# Shaping a nanobody against a Terrisporobacter superoxide dismutase family protein

The target is a superoxide dismutase family protein from Terrisporobacter, possibly a single domain of it. The site spans strands, loops and a helical stretch.

Target sequence: MKLPIINNKMTRVFSSYRHEYPTAVALISGNEDYPSIKGEVLFYQLDDGVYIRAYIIGLPETNSKGEPVKFHGFHIHENWNCNQNNSCESFPFAGKHFNPHNNKHPFHAGDLPPILSANGLGILSVFTDAFSVIDIIERSVIIHENSDDFISQPSGNSGNKIACGVILPYHY

Starting nanobody: QVQLVESGGGLVQAGGSLRLSCAASGFSIEKSLVAWYRQAPGKEREWVAAISLFDGSTKYADSVKGRFTISRDNAKNTVYLQMNSLKPEDTAVYYCYVLSKYPYWGQGTQVTVSA

In silico complex, binder last:
């Protein structure tokens, strides 16, 4: 008995996972307090949504208050600008969570599942229908110091922004 | 059917000019990211120019700043690259890139700049 092929949409999701270049990528770098955070977030445009793969290293397991942390808030912010200035606020120009439909957290289009740190390594795959890749080009991916509680406004009490990357078209 | 078709390439003497066109069919380029890339023999494909989705500003690789101009005509569904003061180093296959829901590449047009 052969396993059934459910439909073309399911086949395309599996194919994109294995065989296609991503549609966009965000190269992730940590702030001054977390310079070891590096990684990439890959975005694959599919017919029914966007498949996202995150590969991050250097994630902290203790926050700035000395408290243990394993989950890190993970969101798309509205602005591309990952620049730092001489401010105490990290990534002050990234803006709010990407929220084209004026919802509350955790229903912003840019609200994603948190990244779990396994000895500093974070690997996440998620599928979302909240946006197309073109909607998020030249916006930013932000990793937060603390977990997302999925209740508190506006960011789930995720704390400081500790890493950022600009979402840009993949060039190969 | 969705296509990007580049035209306007050819042979030109150093110091000359060419205008590349990229006509899109089967979808609208309005609100798409548009860019040009090039690939010289034996080299990797490199980015040349783009129009930012954020503010509509034009961006250029350092090697072409001041000489090349990217533009678009949404009514004609076409992207352009005006190339002035061409150098032999500009010899390459030039590719149009458009990101709408999906990424699309043209087949490329050859530009050859003779000394």
């Amino acid at each position: 008995m052969k396993l059934p092929i459910i439909n073309n949409k399911m086949t395309r999701v599996f194919s994109s996972y294995r065989h296609e270049y991503p549609t966009a990528v965000a190269l992730i770098s940590g702030n001054e307090d977390y310079p070891s955070i590096k990684g990439e977030v890959l975005f694959y445009q599919l017919d029914d949504g966007v498949y996202i793969r995150a590969y991050i290293i250097g994630l902290p397991e203790t926050n700035s208050k000395g408290e243990p942390v394993k989950f890190h808030g993970f969101h798309i912010h509205e602005n591309w600008n990952c620049n730092q200035n001489n401010s105490c606020e990290s990534f002050p120009f990234a803006g709010k969570h990407f929220n084209p439909h004026n919802n509350k957290h955790p229903f912003h289009a840019g609200d994603l599942p948190p990244i779990l740190s396994a000895n500093g390594l974070g690997i996440l795959s998620v599928f979302t229908d909240a946006f197309s890749v073109i909607d998020i080009i030249e916006r930013s991916v932000i990793i937060h110091e603390n977990s997302d509680d999925f209740i508190s406004q506006p960011s789930g009490n995720s704390g400081n922004k500790i890493a950022c990357g600009v979402i840009l078209p993949y060039h190969y | 059917q969705v296509q990007l078709v580049e035209s306007g390439g050819g042979l030109v003497q150093a110091g000359g000019s060419l205008r590349l066109s990229c006509a899109a069919s089967g979808f609208s380029i309005e609100k798409s990211l548009v860019a040009w890339y090039r690939q010289a023999p034996g080299k990797e494909r490199e980015w040349v120019a783009a129009i930012s989705l954020f503010d509509g500003s034009t961006k250029y690789a350092d090697s072409v700043k001041g000489r090349f101009t990217i533009s678009r005509d949404n009514a004609k569904n076409t992207v352009y690259l005006q190339m002035n003061s061409l150098k032999p180093e500009d010899t390459a296959v030039y590719y149009c890139y458009v990101l709408s829901k999906y990424p699309y590449w043209g087949q490329g047009t050859q530009v050859t700049v003779s000394a």

Nothing here is measured; every structure and outcome is a prediction. Numbering runs sequentially along each chain, without an antibody scheme.

Initially, the binder's CDR2 lies by target I137 and E138, CDR1 meets target P169, CDR3 reaches target T23, Q45, D47 and I134, and the framework touches target H171 and Y172. Each candidate is built on and compared with the template, the best design so far.

## CDR2 and CDR3 contacts

If the template acquires F54W, which way does binding move? Probably nowhere. In CDR2, tryptophan trades phenylalanine's contacts with target W80 and E138 for packing against D135 and R139 and a hydrogen bond to the I137 backbone. Packing lost elsewhere, against target I137 and Y172, may offset any gain.

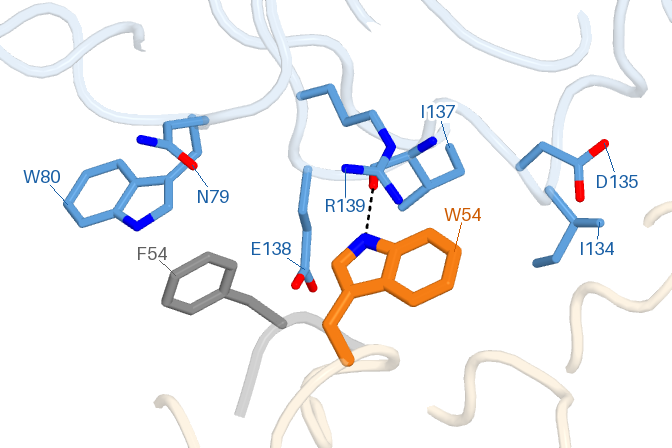
F54W near target W80, D135 and R139, with the old side chain gray, the new one orange and target residues blue. These views use one predicted model apiece and draw its polar contacts as dashes; the description keeps to bonds found in a majority of the models.

How does F54Y alter the interaction? It is predicted to leave it about the same. Tyrosine still rests against target E138 but loses the backbone hydrogen bond there and the contact with W80, suggesting that neither is essential.

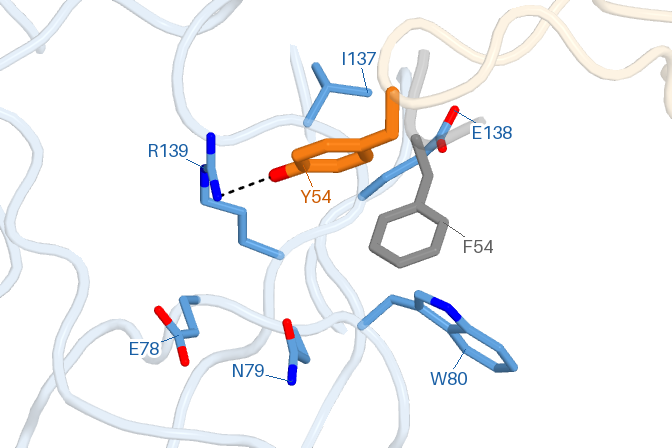
F54Y beside target W80 and E138.

Is it true that K101N binds less tightly than the template? True, as modelled. In CDR3, lysine lies against target Q45 and hydrogen-bonds to the D47 backbone. With asparagine the binder cannot be placed reliably, perhaps because the shorter side chain cannot span that distance.

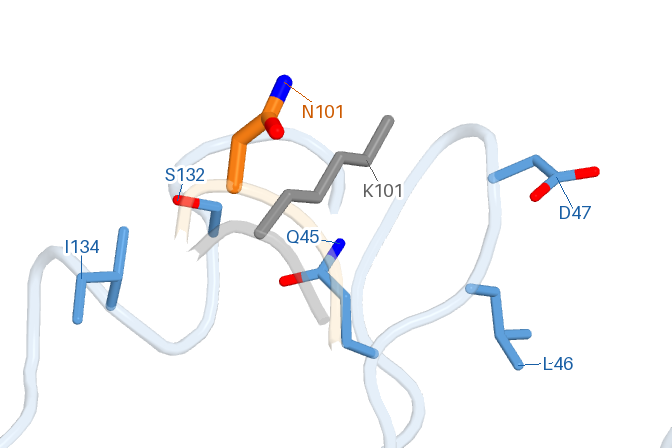
K101N near target Q45, L46 and D47.

Where would L53V send binding? Upward, most likely, and this candidate becomes the template. Valine keeps this CDR2 position's contact with target I137 and its backbone hydrogen bond to E138, while letting go of I134. A compact, branched side chain may suit the loop, but the contacts alone do not explain the gain.

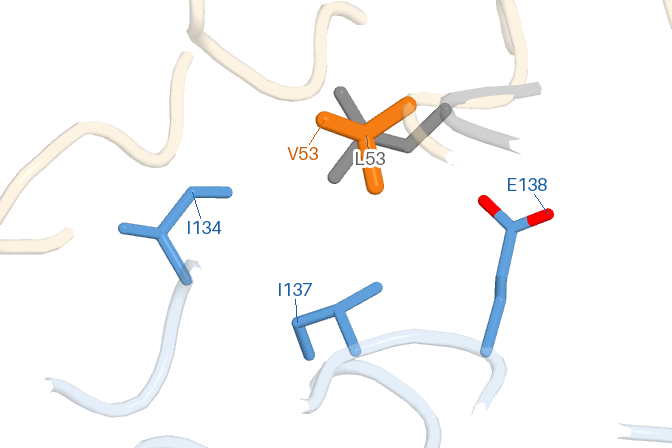
L53V beside target I134, I137 and E138.

What does L99W do to the interaction? It is predicted to diminish it greatly. The CDR3 leucine nestles against target T23, I134 and I137, whereas the candidate finds no dependable binding position. Tryptophan is probably too bulky for this largely hydrophobic patch.

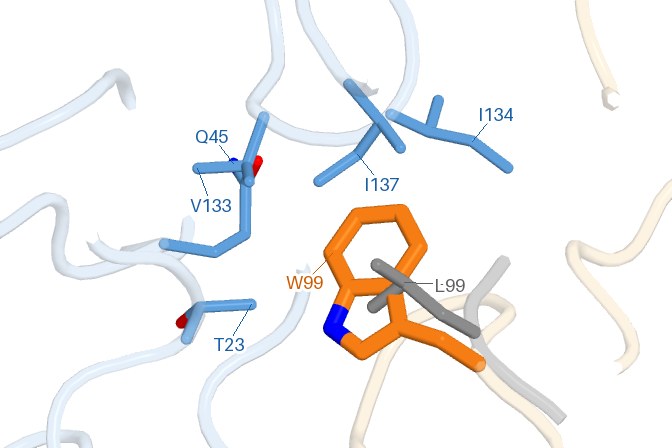
L99W with target T23, I134 and I137.

## Across the binding loops

True or false: L33R+S52Y+Y102R+P103V binds less tightly? True, by a large predicted margin. In the template, binder L33 and P103 touch target P169 and T23, while binder S52 and Y102 hydrogen-bond to target E138 and D47. With all three loops altered, no reliable complex emerges, and no single substitution can be blamed.

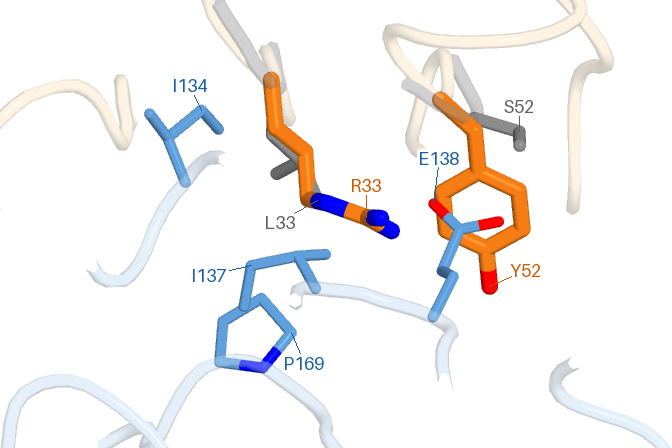
L33R+S52Y near target E138 and P169, with the candidate laid onto the template's pose.

Should the template take on F54D, which way would binding go? Downward, most likely. Aspartate gives up the ring's packing against target W80 and E138 and only grazes R139, while binder V53 loses target I137. A short, negative side chain probably suits the surroundings of acidic E138 poorly.

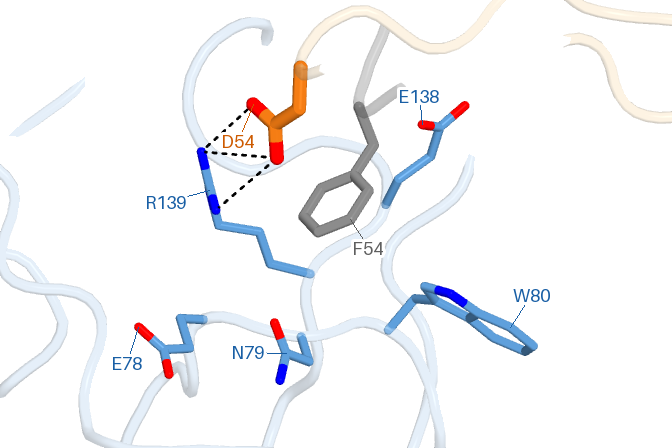
F54D near target W80, E138 and R139.

How does K31R+S32F+S100R+Y102G affect the interaction? The computed interaction is much weaker. Binder K31, S32 and S100 merely brush target I134, while binder Y102 engages target Q45 and D47. Removing that tyrosine or crowding I134 could each be costly, but the candidate's placement is too uncertain to tell.

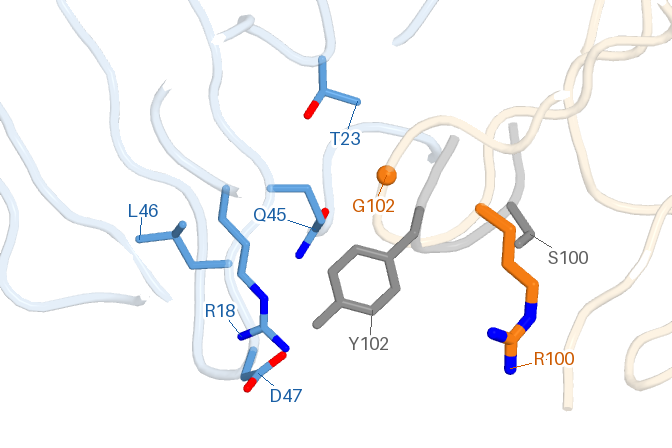
S100R+Y102G near target T23, Q45 and D47, with the candidate laid onto the template's pose.

Is it true that F54R loosens binding? False; it is predicted to bind far more tightly and becomes the template. Arginine leaves target W80, lies along E138 and R139, and hydrogen-bonds to the backbone of I134, D135 and I137. Binder V53 also regains target I134. Arginine's reach and multiple donors suit backbone carbonyls, apparently outweighing the like charge of nearby target R139.

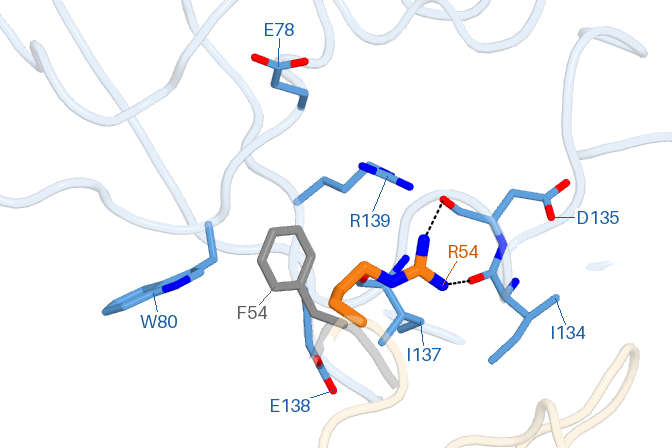
F54R among target I134, D135, I137, E138 and R139.

Which direction would binding take with S32I+L33F+L99W+Y102R? Sharply downward, most likely. The binder sits differently: its W99 abandons target T23, I134 and I137 for V25, L27 and L168, its F33 leaves target P169, and its R102 retains none of tyrosine's contacts. The new contacts seem a poor exchange.

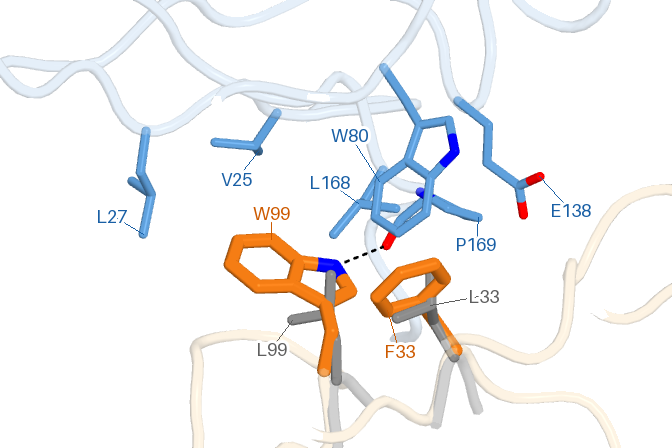
L33F+L99W near target V25, L27, W80 and L168, with the old binder laid onto the new pose.

How does L33Y+V34P+K101Y+P103Q change the interaction? It is predicted to enhance it, and all four substitutions enter the template. Binder Y33 keeps target P169 and adds I137 and E138. Binder Y101 preserves lysine's contacts, adding packing against target S132 and hydrogen bonds to Q45 and the L46 backbone. Binder position 103 still touches target T23, and position 34 still has no steady partner. The gain belongs to the group.

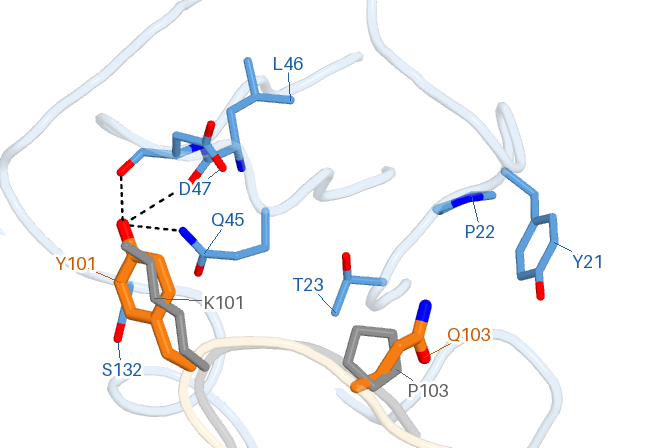
K101Y+P103Q beside target T23, Q45, D47 and S132.

## CDR3 and its neighbours

True or false: reverting with Y101K weakens binding? False; predicted binding is roughly equal, and the template keeps Y101. Lysine holds target Q45 and the D47 backbone, though tyrosine's extra contacts vanish and binder Q103 leaves target T23. The preceding gain therefore probably arises among the other three substitutions.

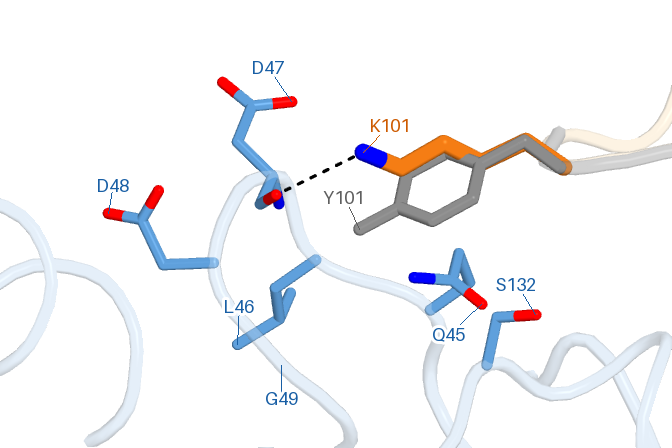
Y101K near target Q45, D47 and S132.

If L99M is introduced, where does binding go? It probably stays flat, and leucine remains. Flexible methionine keeps target T23, I134 and I137 and also reaches V133 and P169, so touching more residues need not help.

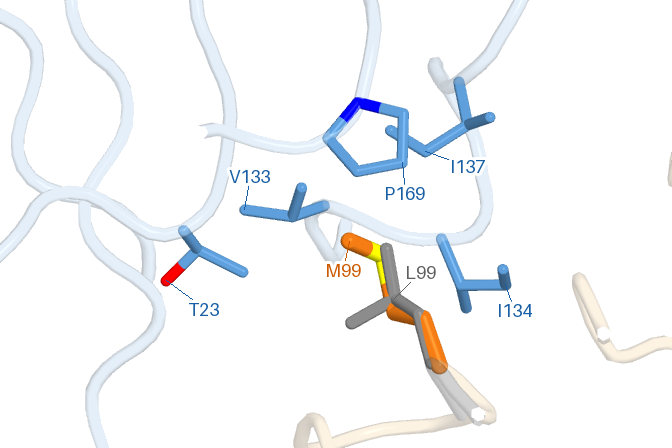
L99M with target T23, V133, I134 and I137.

What becomes of the interaction with S32L+Y33F+S52I+Y101R? It is expected to weaken greatly. Isoleucine lacks the hydroxyl that binder S52 can offer target E138, and the binder tyrosines facing target I137 and Q45 are both replaced. No trustworthy arrangement results, leaving the cause unresolved.

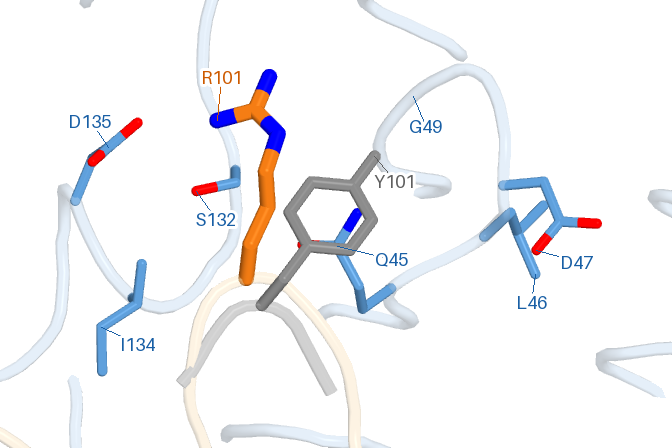
Y101R near target Q45, D47 and S132.

## Around the target's helical stretch

Is it true that E30D+V53S+R54I+D55G binds less tightly? True, far less in the prediction. Binder S53 loses valine's packing against target I134 and I137. Binder I54 touches target R139 but cannot supply arginine's side-chain hydrogen bonds. These losses are plausible causes, though untested separately; binder positions 30 and 55 have no steady contact before or after.

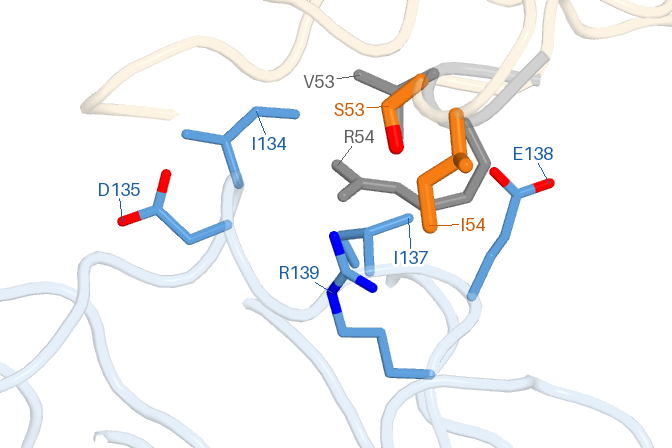
V53S+R54I beside target I134, I137 and R139.

Which way would G56D shift binding? Probably neither way, so the template stands. Neither residue at this CDR2 position holds on to the target. Binder R54 loses its hydrogen bond to the target D135 backbone, which appears dispensable.

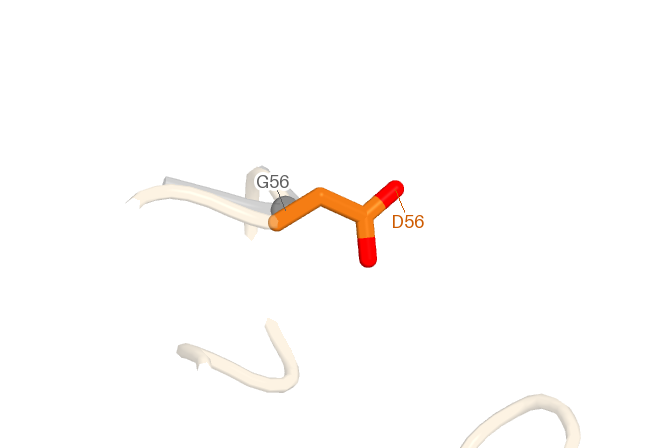
G56D, with no target residue close enough to draw.

How does L99F alter the interaction? The modelled interaction is greatly diminished. Phenylalanine keeps leucine's partners and adds target V133 and P169, just as methionine does, but binder Y102 loses its packing against target Q45. The rigid ring may displace CDR3 where a flexible chain can adapt.

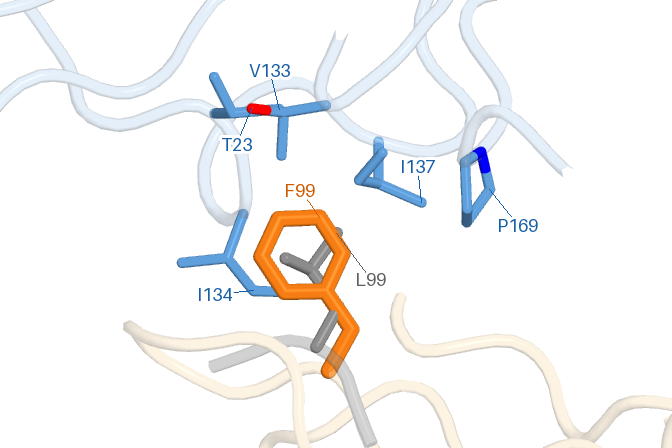
L99F with target T23, V133, I134, I137 and P169.

## The whole interface

The best design carries L33Y+V34P+L53V+F54R+K101Y+P103Q. It is predicted to bind far better than the starting nanobody, with a confidently modelled interface.

Final sequence: QVQLVESGGGLVQAGGSLRLSCAASGFSIEKSYPAWYRQAPGKEREWVAAISVRDGSTKYADSVKGRFTISRDNAKNTVYLQMNSLKPEDTAVYYCYVLSYYQYWGQGTQVTVSA

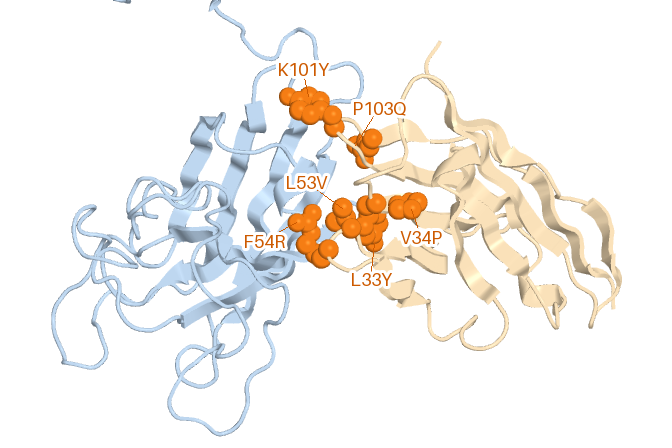
The final complex, with the target pale blue, the binder pale orange and side chains that differ from the start as orange spheres.

What does this target want from a binder? The predictions favor arginine at binder position 54, donating hydrogen bonds to the target backbone around I134 and I137, with compact, hydrophobic valine at 53. Binder position 99 suits a nonaromatic hydrophobic chain, leucine or methionine, and 101 a side chain long enough to reach target Q45 and D47, lysine or tyrosine. Binder Y33 is favored only as part of a group. Binder S52 and Y102 seem worth keeping for their hydrogen bonds to target E138 and D47, though neither is tested alone.

The predictions disfavor phenylalanine or tryptophan at binder position 99, aspartate at 54, asparagine at 101, and combinations that strip away established hydrogen bonds.